Student: The target is a bacterial nucleotidyltransferase family protein: MKTNHIKVKLPKQKIADFCRRHHIRKLAVFGSALREDFRPDSDLDVLVEFEPGRTPGLAFFGMEQELSELLGRKVDLNTPQFLSSYFRDQVLAEAEVQYAEP

The starting minibinder is: NKKNKKKKKAILAVLKKIKKEFKKKGHPKAFKIEYFIRVIEEYVEEGDEDDEEVLEEALKIRQSFLKALKQ

This is the structural model for those sequences.
């Protein structure tokens, strides 16, 4: 099994439950959480892809708050469309998947 | 409710100004704020639902992006 590059332990079952409740088919971590300069007070950069037709509107902001509480640190929740074109392909390639639908 | 519609439009005006600054600076949240502007616009233009929850959330969104602009 490949070793986890994330500097923080994440509760995989709670993440899976969150994703199923919110119709998220894939959730991954990217950014500083994958590097040695990640700090205890660093935001967690999270990338999600929703099930087709299930993008949430204003509920997206509530999901960000909910996930932050679940993980005990501030989450910056993103979809691929939020990423600048400069970084999108690189972020998608290097992000570390925490949940994917079977 | 016309009173809440005016308030939501005022929030949109602030968010659109923040978006303009984000795009000028190449800010990483430029597309994220655009998503919320579009969503709030839909509630303003087509919303038949009770506004109070939408308005409260829109105010929180505005405050979040105001903080991001100042950092």
């Amino acid at each position: 099994m490949k070793t986890n590059h994330i500097k923080v332990k994440l509760p995989k079952q709670k993440i899976a439950d969150f994703c199923r409740r919110h119709h998220i088919r894939k959730l991954a971590v990217f950014g500083s959480a994958l590097r040695e300069d990640f700090r205890p007070d660093s935001d967690l950069d999270v990338l999600v892809e929703f099930e087709p037709g299930r993008t949430p509107g204003l509920a997206f902001f509530g999901m960000e708050q909910e996930l932050s509480e679940l993980l005990g640190r501030k989450v910056d929740l993103n979809t691929p469309q939020f990423l600048s074109s400069y970084f999108r392909d690189q972020v998608l390639a290097e992000a570390e998947v925490q949940y994917a639908e079977p | 409710n016309k009173k809440n519609k005016k308030k939501k439009k005022a929030i949109l005006a602030v968010l659109k100004k923040i978006k303009k600054e984000f795009k000028k600076k190449g800010h990483p949240k430029a597309f994220k704020i655009e998503y919320f502007i579009r969503v709030i616009e839909e509630y303003v233009e087509e919303g038949d639902e009770d506004d109070e929850e939408v308005l409260e959330e829109a105010l929180k969104i505005r405050q979040s992006f105001l903080k991001a602009l100042k950092q």

Tutor: The structures and binding effects we discuss may be plausible, but all are computed rather than measured.

Student: Does the binder swap K60→Q improve, impair or maintain binding?

Tutor: It likely maintains it. K60, on the binder's third helix, rests against the target's F61, and glutamine does the same, although the binder's Y35 loses touch with the target's F60. The charge at position 60 seems to matter little. The starting design remains our reference.

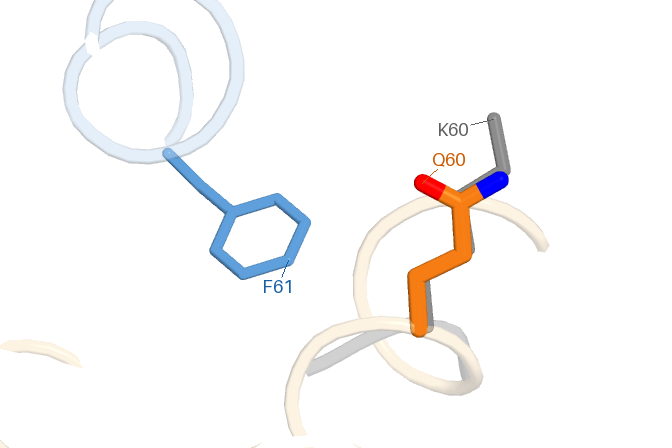
K60→Q beside the target's F61, with the old side chain gray, the new one orange and target residues blue. Only one of the repeated predictions is pictured each time, with dashes for its possible hydrogen bonds; the text follows the consensus of the predictions, so the two can differ.

Student: My colleague thinks a variant with F31→Y, F36→Y and I61→M binds more poorly than the reference. Is that so?

Tutor: Yes, the prediction agrees. In the reference, F31 on the binder's second helix lies against the target's F82, F36 covers its F60 and F61, and the binder's I61 also meets F61. The variant cannot be placed reliably, so we can't tell which swap disturbs these hydrophobic contacts.

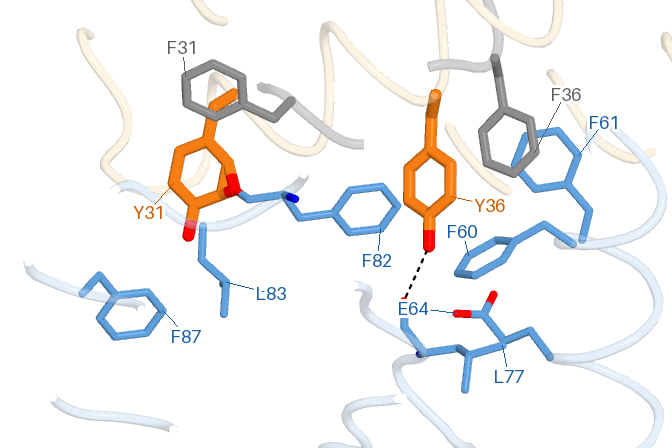
F36→Y and F31→Y, with target residues including F60, F61 and F82.

Student: Does binding rise after F31→L and F36→T?

Tutor: No, it is predicted to fall. Both swaps remove rings that meet the target's phenylalanines, and small, polar threonine may cover F60 and F61 poorly. That is only an inference, since the pose is uncertain and the swaps come together.

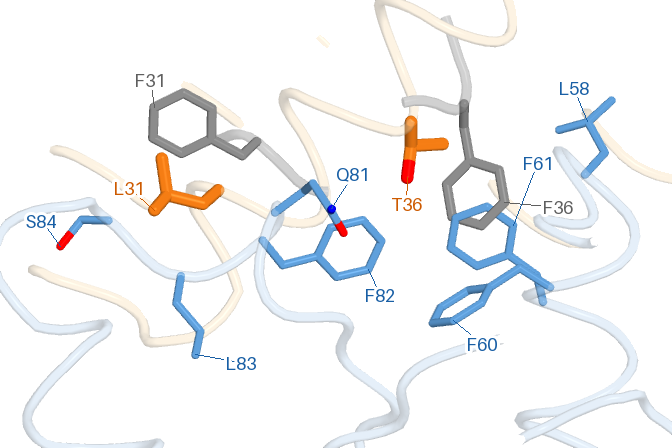
F31→L and F36→T, with target residues including F60, F61 and F82.

Student: My supervisor asks whether the I61→A version is a better binder than the reference.

Tutor: No, it is expected to be poorer. The binder's I61 presses on the target's F61, and alanine's methyl group probably cannot fill that space. No dependable pose emerges, but this lone swap suggests that hydrophobic bulk is useful here.

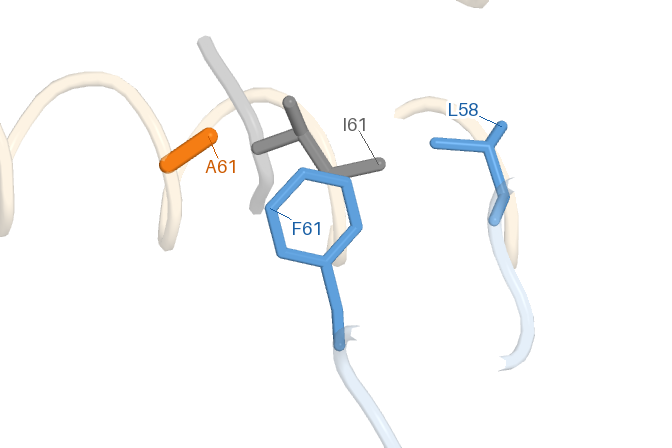
I61→A with the target's L58 and F61.

Student: What would you estimate for Y35→G with Y43→R?

Tutor: They likely impair binding severely. The binder's Y35 hydrogen-bonds to the backbone of the target's G57 and nestles against G57, F60 and F82, while Y43 leans on the target's L58. Glycine removes the whole side chain at 35 and can loosen the second helix. I suspect that loss most, but the pair isn't separated and its geometry is unresolved.

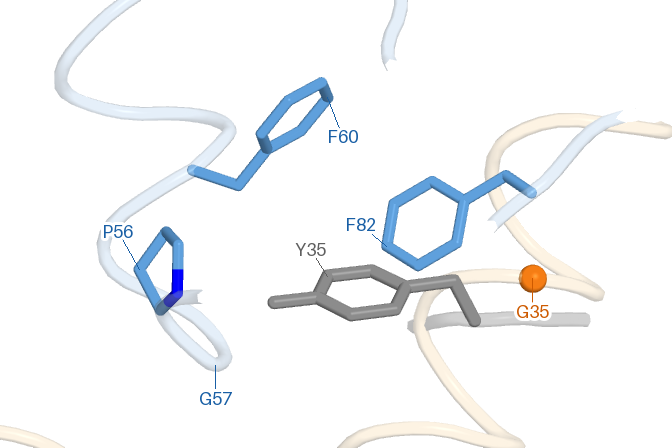
Y35→G with the target's P56, G57, F60 and F82.

Student: Is my colleague right that F22→M with F36→Y weakens binding?

Tutor: No, the modelled binding is stronger, and this becomes the reference. Y36 keeps the ring contacts with the target's F60 and F61 and adds a hydrogen bond to the F61 backbone, which its new hydroxyl may supply. Position 22, in the binder's first helix, has no lasting target contact with either residue. The new bond is an appealing explanation, though M22 could help indirectly. F36→Y also appeared in a poorer variant, so its companions evidently matter.

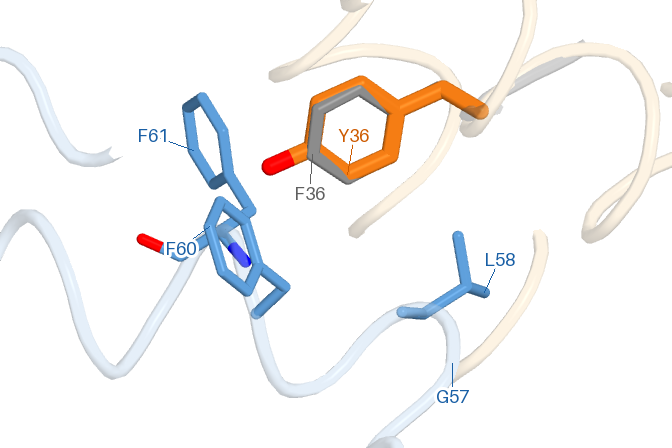
F36→Y with the target's G57, L58, F60 and F61.

Student: Does binding go up with E57→D and S64→P?

Tutor: No, it drops sharply in the prediction. On the binder's third helix, E57 touches the target's L58 and S64 touches its F61. Aspartate shortens the reach and brings the charge closer in, while proline breaks helical hydrogen bonding. Either could hurt, and there is no trustworthy pose to distinguish them.

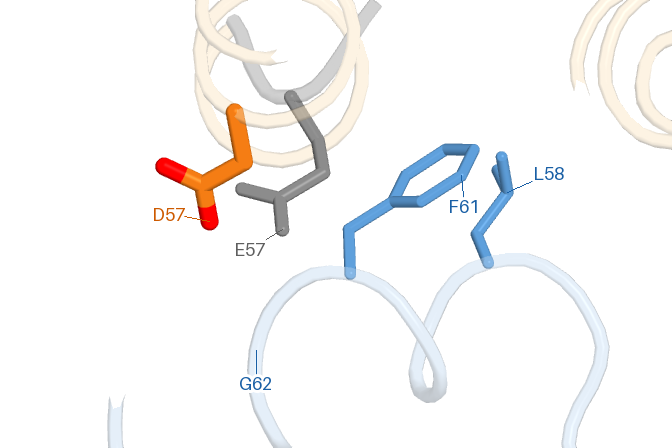
E57→D with the target's L58, F61 and G62.

Student: Would I tell my supervisor that Y35→I makes a better binder?

Tutor: No, it is predicted to be far poorer. Isoleucine is hydrophobic, but it has neither the flat ring that meets the target's G57, F60 and F82 nor a hydroxyl for the G57 backbone. Its placement is uncertain, but as the only swap it shows how much the design depends on Y35. Hydrophobicity alone seems insufficient.

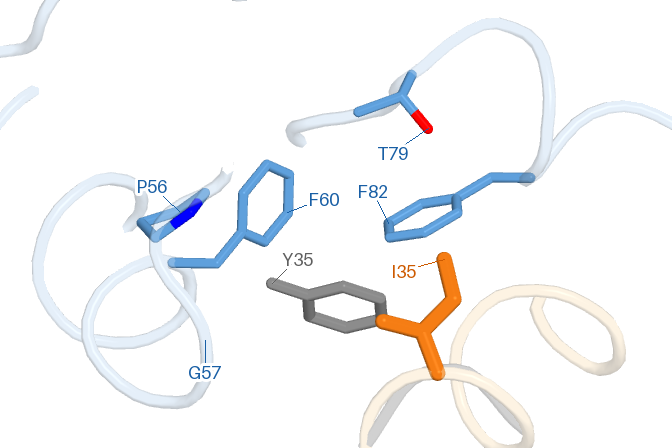
Y35→I, with the variant laid onto the reference's pose, near target residues including G57, F60 and F82.

Student: Do Y43→E and V44→L improve, impair or maintain binding?

Tutor: They likely improve it, and both carry forward. Near the end of the binder's second helix, E43 gives up the tyrosine's contact with the target's L58, and neither valine nor leucine at 44 engages the target consistently. The contacts don't explain the gain. Leucine favors helices more than valine does, so a steadier fold is one possibility.

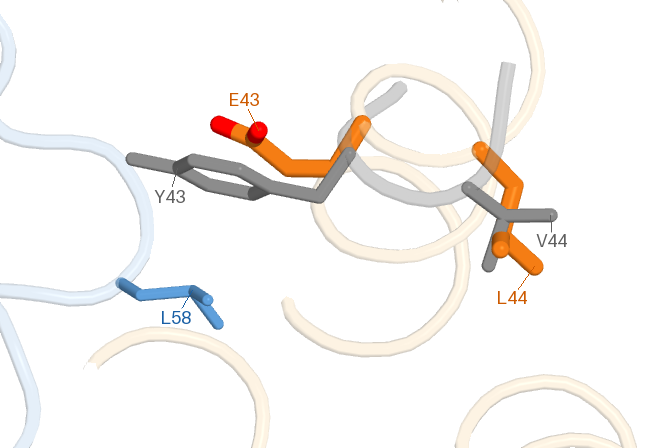
Y43→E and V44→L with the target's L58.

Student: My colleague expects F31→N to bind more poorly than the reference. Do you agree?

Tutor: No, it is computed to bind more strongly and becomes the reference. The binder's F31 lies against the target's F82 and S84. Asparagine lets go of S84 but stays against F82 and hydrogen-bonds to its backbone. A small amide seems to suit this spot, where a backbone partner is available, better than a large ring.

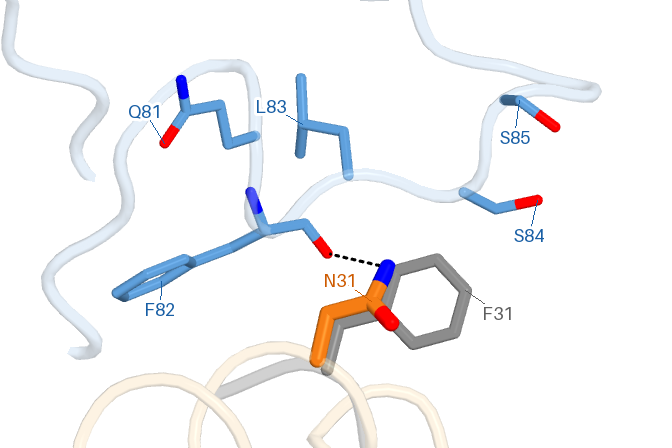
F31→N beside the target's stretch from Q81 to S85.

Student: Does binding rise after K29→Y?

Tutor: No, the prediction has it falling. K29, in a binder loop, only grazes the target's D76, whereas tyrosine rests against D76 and hydrogen-bonds to it. The added contact doesn't account for the decline. Perhaps a positive charge near that aspartate is worth more, even at a distance. We keep K29.

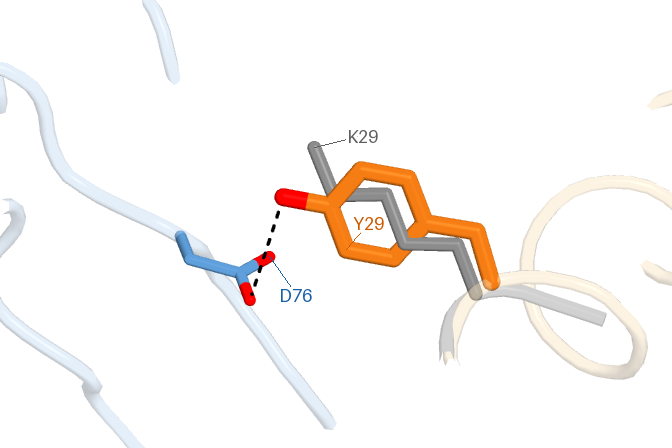
K29→Y with the target's D76.

Student: My supervisor wants to know whether P28→V with N31→I beats the reference.

Tutor: No, it is modelled as a much poorer binder. P28, in the same binder loop, brushes the target's F82, and valine makes no regular contact. I31 still meets F82, but its side chain cannot form the hydrogen bond that asparagine makes to the backbone. Losing that bond, or the proline's restraint on the loop, could be responsible.

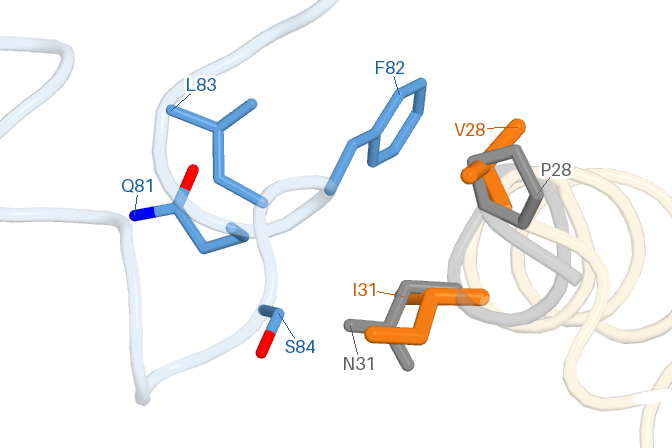
N31→I and P28→V with the target's Q81, F82, L83 and S84.

Student: How would you expect N31→Y and Y35→P to affect binding?

Tutor: They likely impair it greatly. Tyrosine puts a bulky ring back where N31 bonds to the target's F82 backbone. Proline removes the Y35 ring and its bond to the target's G57, and may kink the second helix. The arrangement is too uncertain to read, though the result fits the other replacements of Y35.

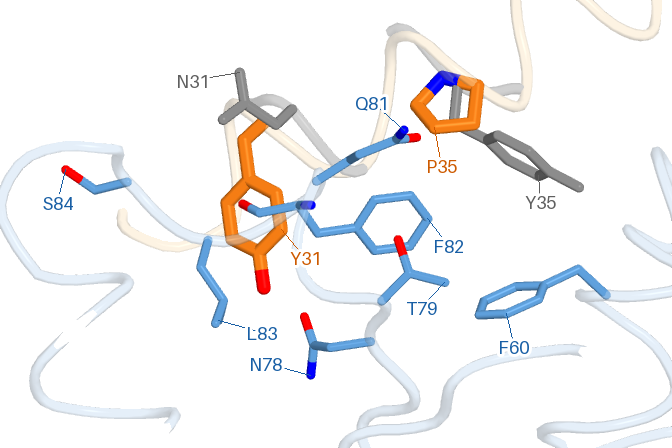
Y35→P and N31→Y, with the variant laid onto the reference's pose, near target residues including F60, Q81 and F82.

Student: Is it true, as my colleague thinks, that V39→A weakens binding?

Tutor: No, predicted binding strengthens, giving a new reference. In the binder's second helix, alanine keeps valine's contacts with the target's G57 and L58, and the binder's E57 now reaches the target's F61. The smaller side chain may let the helices settle closer to the target, and alanine also favors helical structure.

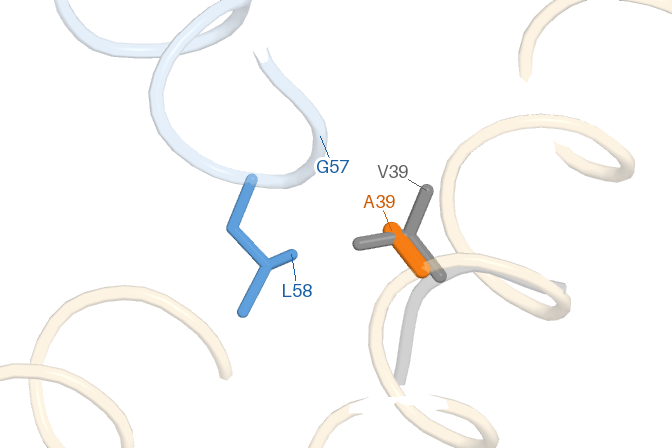
V39→A with the target's G57 and L58.

Student: Does binding increase with K23→R, E57→T and K70→L?

Tutor: Yes, it is predicted to rise, and we keep all three. The binder's E57 touches the target's F61, while T57 touches both L58 and F61. An uncharged side chain with a methyl group plausibly suits that hydrophobic surface. Positions 23 and 70, in the first and third helices, have no persistent target contact before or after. Meanwhile the binder's S64 leaves F61, and N31's hydrogen bond shifts from the target's F82 backbone to that of Q81. No swap can be credited alone.

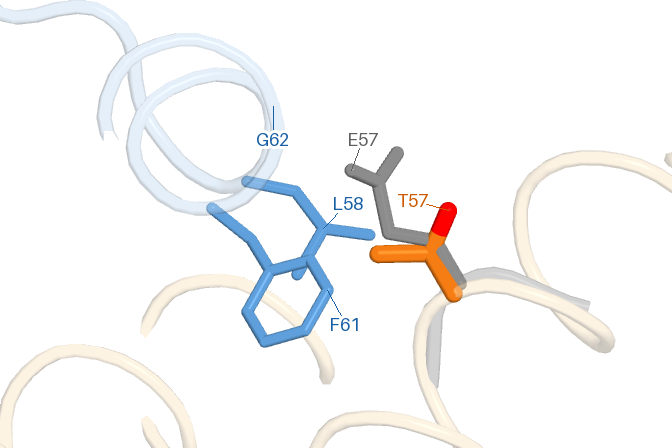
E57→T with the target's L58, F61 and G62.

Student: For my supervisor, is the version with N31→M and Y36→V a better binder than the reference?

Tutor: No, it is expected to be far poorer. M31 still meets the target's F82 but lacks the bond to Q81. V36 loses the tyrosine's hold on F60 and F61, including the backbone bond, and merely skims L58. The binder's I40 picks up L58, but its V54 and T57 lose that residue, and its K60 loses F61. The third helix seems to ease away, though we can't divide the blame between the swaps.

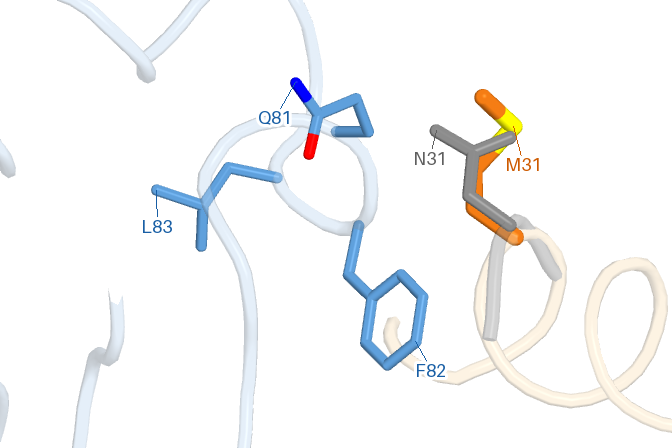
N31→M with the target's Q81, F82 and L83.

Student: Which design is best overall?

Tutor: The one carrying F22→M, K23→R, F31→N, F36→Y, V39→A, Y43→E, V44→L, E57→T and K70→L. It is predicted to bind far better than the start, with a confidently modelled interface.

Its sequence is: NKKNKKKKKAILAVLKKIKKEMRKKGHPKANKIEYYIRAIEEELEEGDEDDEEVLETALKIRQSFLKALLQ

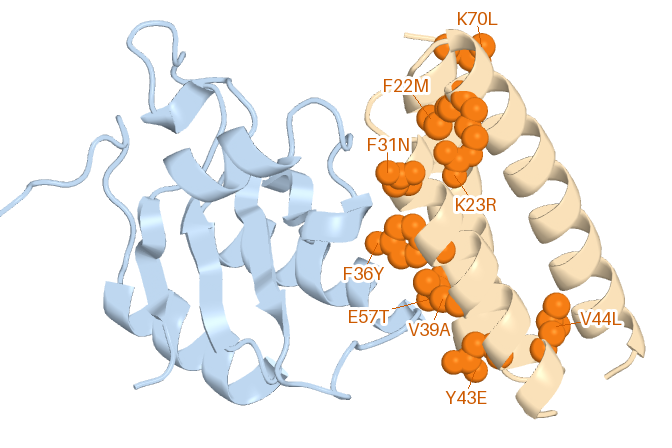
The whole final complex, with the target pale blue, the binder pale orange and side chains that differ from the start as orange spheres.

Student: So what does this target want from a binder?

Tutor: The predictions favor covering its hydrophobic L58, F60, F61 and F82 while hydrogen-bonding to the nearby backbone. On the binder's second helix, that means tyrosine at 35, bonded to the target's G57, and tyrosine at 36, bonded to its F61. They also favor a small amide at 31, beside the target's Q81 and F82, and a small residue at 39, against its G57 and L58.

From the binder's third helix, V54 and T57 cover the target's L58, while T57, K60 and I61 meet its F61. Position 61 appears to need hydrophobic bulk, whereas 60 tolerates glutamine.

Positive charge complements the target's acidic residues. In the final model the binder's K29 forms a salt bridge with D76, and its K32, never swapped here, pairs with E64 and D76, bonds to the L77 backbone and rests on F82.

The predictions argue against replacing Y35, shrinking I61 or trading K29 for tyrosine. Less directly, since these come from combined swaps, they discourage small nonaromatic residues at 36, hydrophobic replacements for N31, and proline or glycine within the contacting helices.